The target is a virion structural protein, or possibly one domain of it. Its binding site is a patch of β-strands and neighbouring loops, addressed here by a helical minibinder of 87 residues.

Target sequence: MKMGYGYEYPAAIIITDTSAHTGRFGKVHCLTDAEATFVAENITENGSATINGITMKASSEVCGVITSITLASGQVIAYFL

Starting binder: SKYSHVDQRTWAQHFTHALQSEKYIRVIVEALANKFPSGRERRIVREHGERLVREFREKGYPNASLREKRRIAREFMREVFEALEAQ

The two are predicted to dock like this:
Amino acid sequence: MKMGYGYEYPAAIIITDTSAHTGRFGKVHCLTDAEATFVAENITENGSATINGITMKASSEVCGVITSITLASGQVIAYFL
Amino acid sequence: SKYSHVDQRTWAQHFTHALQSEKYIRVIVEALANKFPSGRERRIVREHGERLVREFREKGYPNASLREKRRIAREFMREVFEALEAQ
Repeated sequence: MKMGYGYEYPAAIIITDTSAHTGRFGKVHCLTDAEATFVAENITENGSATINGITMKASSEVCGVITSITLASGQVIAYFL
Repeated sequence: SKYSHVDQRTWAQHFTHALQSEKYIRVIVEALANKFPSGRERRIVREHGERLVREFREKGYPNASLREKRRIAREFMREVFEALEAQ
């Protein structure tokens, strides 16, 4: 296994709907412009682990420990930790 | 290179995980095409994408191992960039 250079995540989901998707995600890549709600283990919004209504531009990425993703619009690919 | 704004390794990873369904392949193809400014470049990407969809359907790629999907995805990206650079 190679860490750092060219690390390849062994699993991912492609999210094209508006359902909640639970897991443990390390990276979310925005495929089309999107609006998303995240739940994250180590990031809060006003004391809440839920981060509502984040606007994401195509090609942007969110890295962290994300445990839930719900899209209001757009499409993303999310890579499992 | 002229196309350094598109990392072949990153996009091969996306395509590796798109090789689960024709729908996902098309989603990732459109996202990739939209990284290029000209209609000619976008057309090249889309034409290669439709070839990949046809091969996916005909060759049963959903049942391929992760290693085989990575190989297919890397080859697809190589072929796309060869075509873009030949323009």

All structures and effects on binding described here were computed, not measured.

In the starting model, binder helix 1 lay against the target's strands around Ala12, His29 and Tyr79. Helix 2 covered target Ile14 and Leu31, and helix 4 reached the loop carrying target Glu8 and Pro10.

The first mutant, Arg70→Phe, replaced a helix 4 arginine that lay against target Glu8 and formed a salt bridge with it. The result was a predicted loss. Phe70 found no lasting partner, and binder Arg74 also lost its bridge to Glu8, although binder Gln13 gained contact with target Tyr7. An uncharged ring was probably a poor match for this acidic spot.

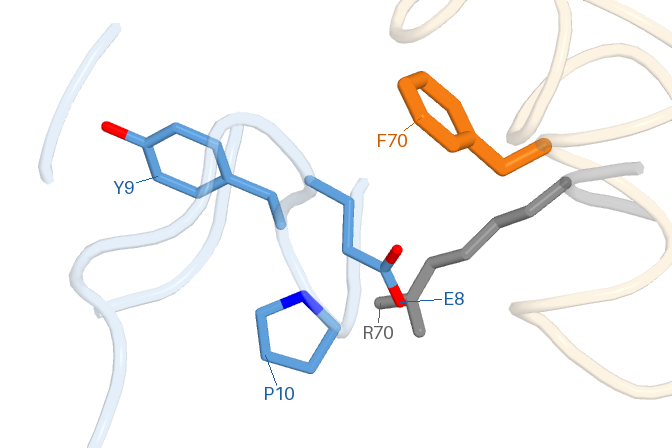
Arg70→Phe near target Glu8, Tyr9 and Pro10, with the old side chain gray, the new one orange and target residues blue. Only one of the repeated predictions is pictured each time, with dashes for its possible hydrogen bonds; some don't hold up in repeat predictions, and the text doesn't count them.

In His14→Met + Leu66→Tyr, the helix 1 histidine had nestled among target His29, Ile77 and Tyr79, hydrogen bonding to Tyr79 through both side chain and backbone. The leucine had touched target Pro10. Predicted affinity fell far below that of the start. Met14 kept only His29, while Tyr66 hydrogen bonded to target Glu8. Losing the bonds to Tyr79 was a likely cause, though neither substitution was tested alone.

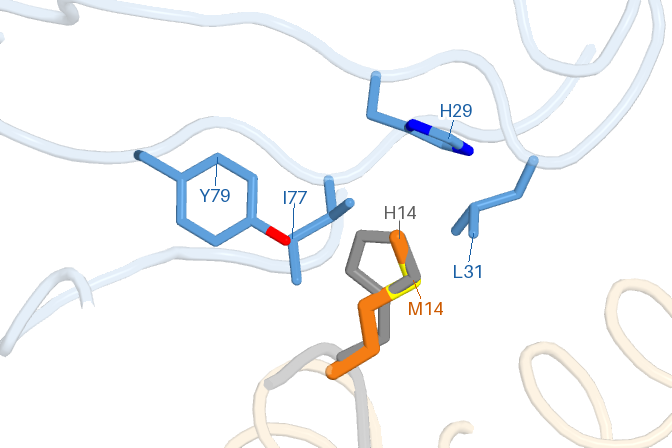
His14→Met among target His29, Leu31, Ile77 and Tyr79.

Gln8→Leu + Arg40→Leu changed residues in helices 1 and 3 that had no sustained contact with the target. This mutant outperformed the start in silico and became the best design so far. Neither leucine engaged the target, and binder Gln13 lost a hydrogen bond to the backbone of target Tyr7, so the contacts did not explain the gain.

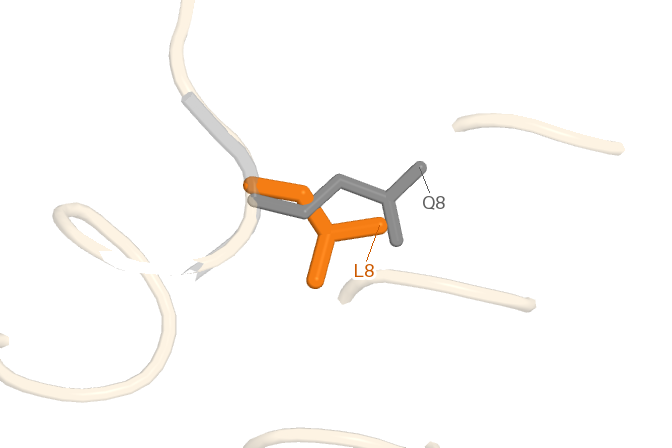
Gln8→Leu, with no target residue near enough to draw.

On that background, Ile28→Trp + Arg74→Asn replaced a helix 2 residue resting on target Ile14 and Leu31, and a helix 4 residue paired with target Glu8. A large predicted loss followed. The binder could no longer be placed reliably on the target. The bulk of tryptophan, the missing charge or both may have been responsible.

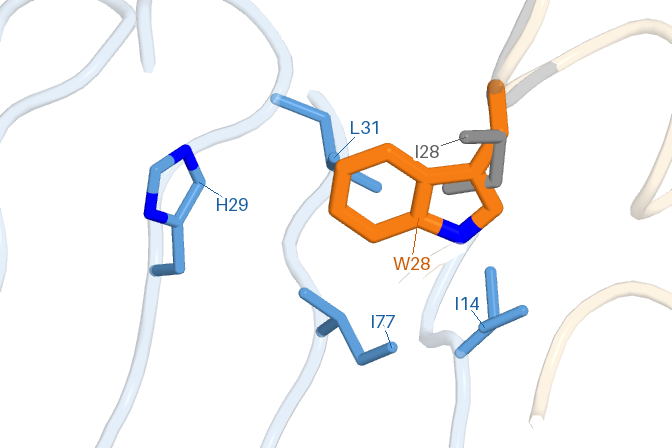
Ile28→Trp, laid onto the earlier design's pose, with target Ile14, His29, Leu31 and Ile77.

His14→Tyr + Tyr24→Phe exchanged the histidine bonded to target Tyr79 and the helix 2 tyrosine lying on target Ile14. The pair was predicted to be very harmful. No dependable binding arrangement emerged. Since Phe24 lacked only a hydroxyl, the larger ring at position 14 was the likelier cause, but the effects were not separated.

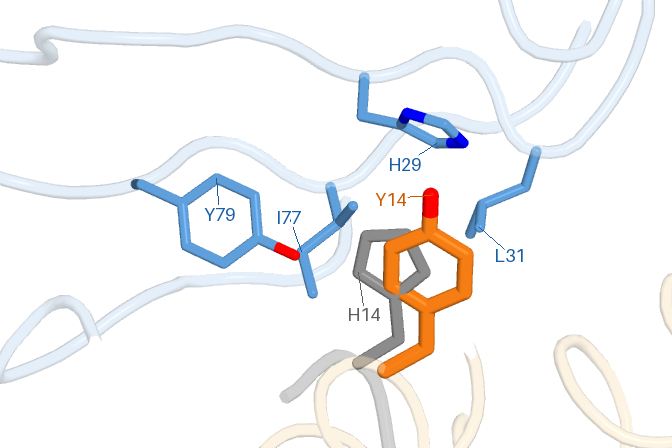
His14→Tyr with target His29, Leu31, Ile77 and Tyr79.

Arg70→Ile put a branched hydrophobic side chain in place of the arginine bridging to target Glu8. It underperformed the best design so far in silico. Ile70 merely grazed target Gly6, which suggested that, like phenylalanine, it offered nothing to make up for the charge pair.

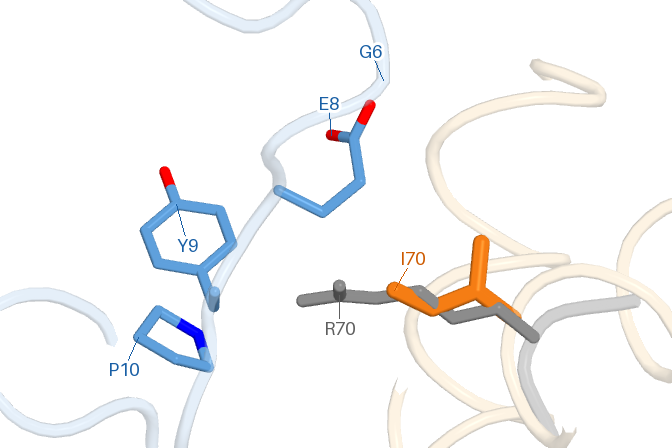
Arg70→Ile beside target Gly6, Glu8, Tyr9 and Pro10.

Val27→Ser + Arg70→Asn changed the same arginine along with a helix 2 valine that touched target Thr16 and Gln75. Predicted affinity decreased sharply. Ser27 only brushed the target, while Asn70 contacted target Tyr7 and hydrogen bonded to the Gly6 backbone. Binder Gln20 and Tyr24 also gained bonds to the target backbone, but Leu66 left target Pro10 and Arg74 lost its salt bridge. The new hydrogen bonds apparently could not repay the lost packing and charge pairing.

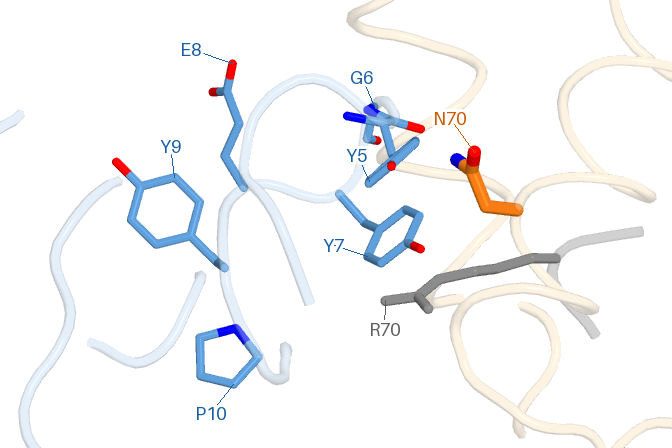
Arg70→Asn along the target loop from Tyr5 to Pro10.

Val6→Phe enlarged a binder loop residue that had no regular target partner. It was predicted to be harmless but no help, and was not kept. Phe6 likewise stayed out of the interface, probably the reason so little changed, though binder Gln13 and Lys23 gained packing against target Tyr79 and Thr16, respectively.

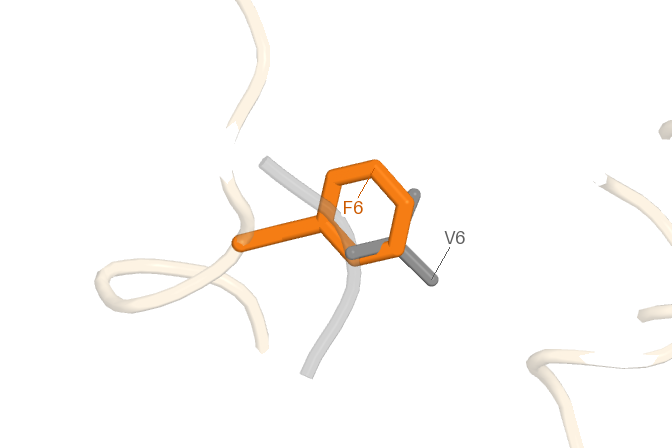
Val6→Phe, with no target residue close enough to show.

Gln13→Val + Ala31→Tyr altered a helix 1 glutamine that skimmed target Tyr7, Glu8, Tyr9 and Tyr79, and a helix 2 alanine set against target Leu31. The mutant underperformed badly in silico. Its position on the target was too uncertain to read contacts from. Tyrosine may not have fitted the alanine's space, and β-branched valine may have destabilized helix 1.

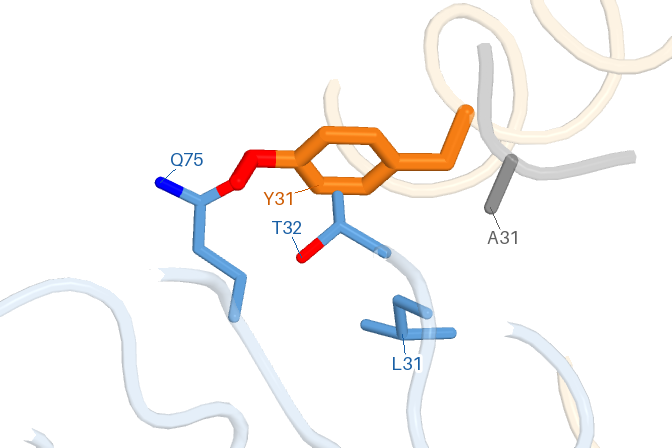
Ala31→Tyr near target Leu31, Thr32 and Gln75.

His17→Phe replaced a helix 1 histidine that sat on target Ala11, Ala12 and Tyr79 and hydrogen bonded to the Tyr9 backbone. Predicted affinity increased, and the substitution was carried forward. Phe17 kept that packing and added target Pro10, which binder Leu66 released. Binder Gln13 and Arg70 now bonded to the Tyr9 backbone, and Gln13 also leaned on Tyr79. This largely nonpolar patch seemed to prefer a hydrophobic ring, with other residues satisfying the backbone.

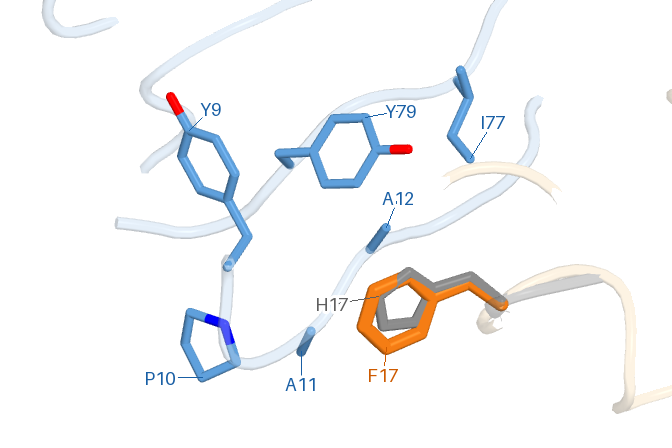
His17→Phe with target Tyr9, Pro10, Ala11, Ala12 and Tyr79.

Arg74→Glu reversed the charge of a helix 4 residue that formed a salt bridge with target Glu8. The change was predicted to be harmful. Glu74 made no persistent contact, and binder Gln13 and Arg70 lost their bonds to the target Tyr9 backbone. Repulsion between the glutamates plausibly disturbed this edge of the interface.

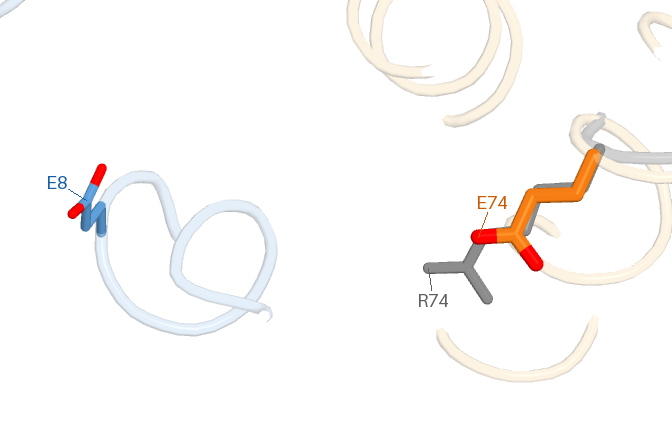
Arg74→Glu and target Glu8.

Phe17→Trp + Val27→Tyr enlarged both the ring over target Pro10, Ala11, Ala12 and Tyr79 and the valine beside target Gln75. This brought a large predicted loss. Trp17 kept the same partners and Tyr27 added target Thr16, but binder Lys23 lost its hydrogen bond to Thr16, as Gln13 and Arg70 did theirs to target Tyr9. Extra bulk at either position may have pushed these polar groups apart.

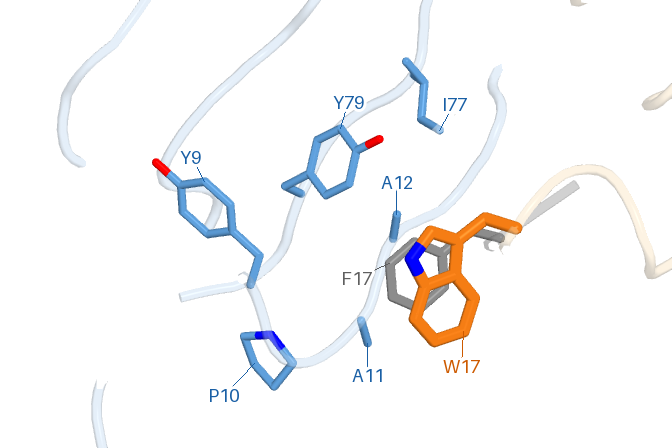
Phe17→Trp with target Tyr9, Pro10, Ala11, Ala12 and Tyr79.

Val27→Ile added a single carbon to the side chain touching target Gln75. Predicted affinity was essentially unchanged, and valine stayed. Ile27 met the same partner, as might be expected of a similar side chain. Hydrogen bonds from binder Arg9 to the target Gly6 backbone and from binder Lys23 to target Thr16 disappeared, suggesting that neither mattered much.

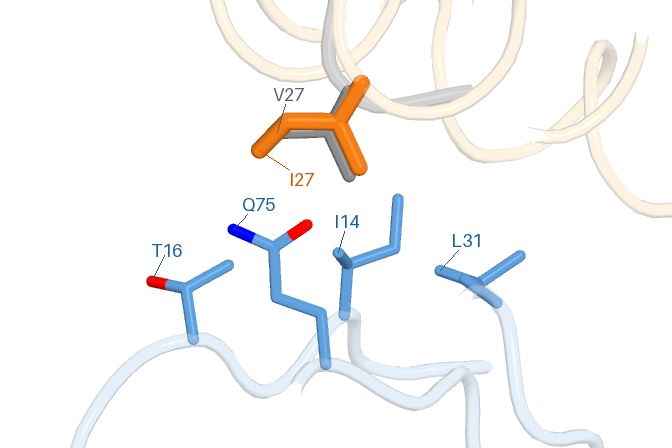
Val27→Ile among target Ile14, Thr16, Leu31 and Gln75.

Lys35→Met + Ala73→Gly replaced a helix 2 lysine hydrogen bonded to target Ser59 and a helix 4 alanine with no stable target contact. A predicted gain made this the best design so far. Met35 rested against Ser59, Gly73 stayed out of the interface, and binder Arg9 lost its bond to target Gly6. Methionine may be cheaper to shield from water than charged lysine, but a contribution from the glycine could not be excluded.

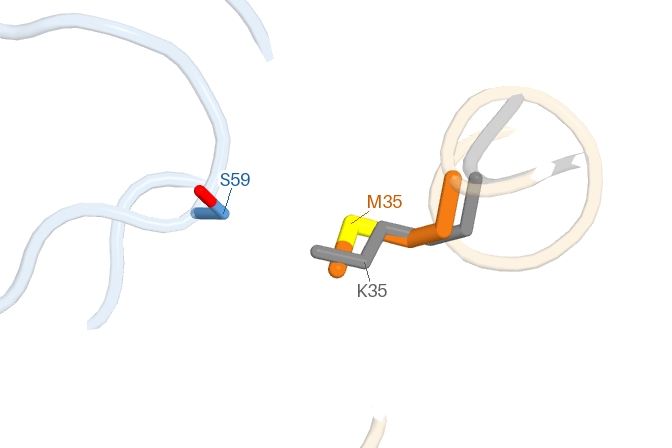
Lys35→Met beside target Ser59.

Ala18→Ser + Tyr24→Glu changed two neighbours of target Ile14, which the alanine touched lightly and the tyrosine more fully. The mutant was neutral in silico and was not adopted. Both new residues contacted Ile14 much as before. Binder Val27 shifted from target Gln75 to Thr16, and binder Lys23 lost its bond to Thr16. Glutamate's methylene groups perhaps stood in for the ring.

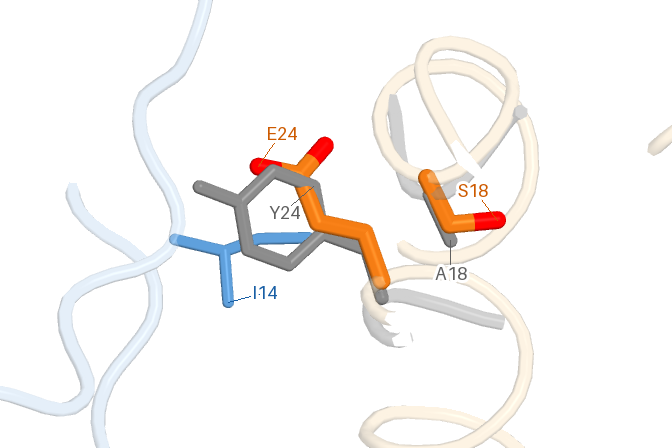
Ala18→Ser + Tyr24→Glu around target Ile14.

Tyr24→Asp + Val27→Ile replaced the residues lying on target Ile14 and Gln75, respectively. Predicted binding held about level, so neither was retained. Both new side chains met Ile14, and binder Lys23 again lost its bond to target Thr16. Position 24 appeared not to require an aromatic ring.

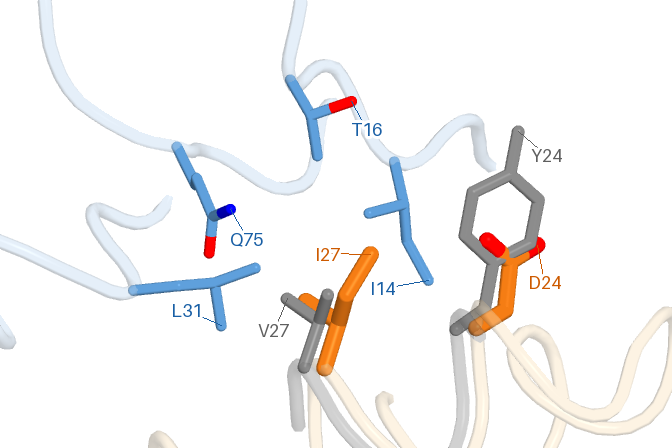
Tyr24→Asp + Val27→Ile with target Ile14, Thr16, Leu31 and Gln75.

The best design overall carried Gln8→Leu + His17→Phe + Lys35→Met + Arg40→Leu + Ala73→Gly. It far outperformed the start in silico, and its interface was modelled with confidence.

Final binder: SKYSHVDLRTWAQHFTFALQSEKYIRVIVEALANMFPSGLERRIVREHGERLVREFREKGYPNASLREKRRIGREFMREVFEALEAQ

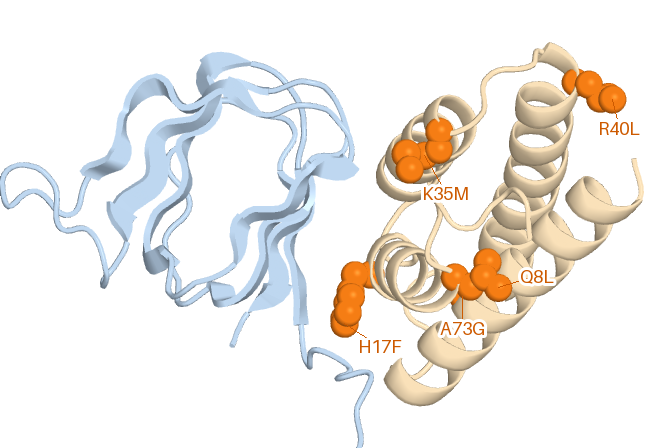
The final complex, with the target pale blue, the binder pale orange and side chains that differ from the start as orange spheres.

For this target, the predictions favored a binder with histidine at position 14, hydrogen bonded to target His29 and Tyr79, and phenylalanine at 17, covering target Pro10, Ala11, Ala12 and Tyr79. They also favored arginine at 70, pairing with target Glu8 and joining binder Gln13 in bonding to the target Tyr9 backbone. Arginine was preferred to glutamate at 74, although its salt bridge was not among the final contacts. Along helix 2, the preferred design used compact nonpolar residues at 27, 28 and 31 against target Gln75, Ile14 and Leu31, and methionine at 35, whose predicted benefit was seen only together with Gly73. Position 24 tolerated acidic residues, and the hydrogen bond from binder Lys23 seemed dispensable.

The predictions argued against hydrophobic replacements at binder position 70 and negative charge near target Glu8. On the less direct evidence of paired substitutions, they also disfavored replacing His14 or Gln13, putting tryptophan at 17, or placing large aromatic rings at 27, 28 or 31.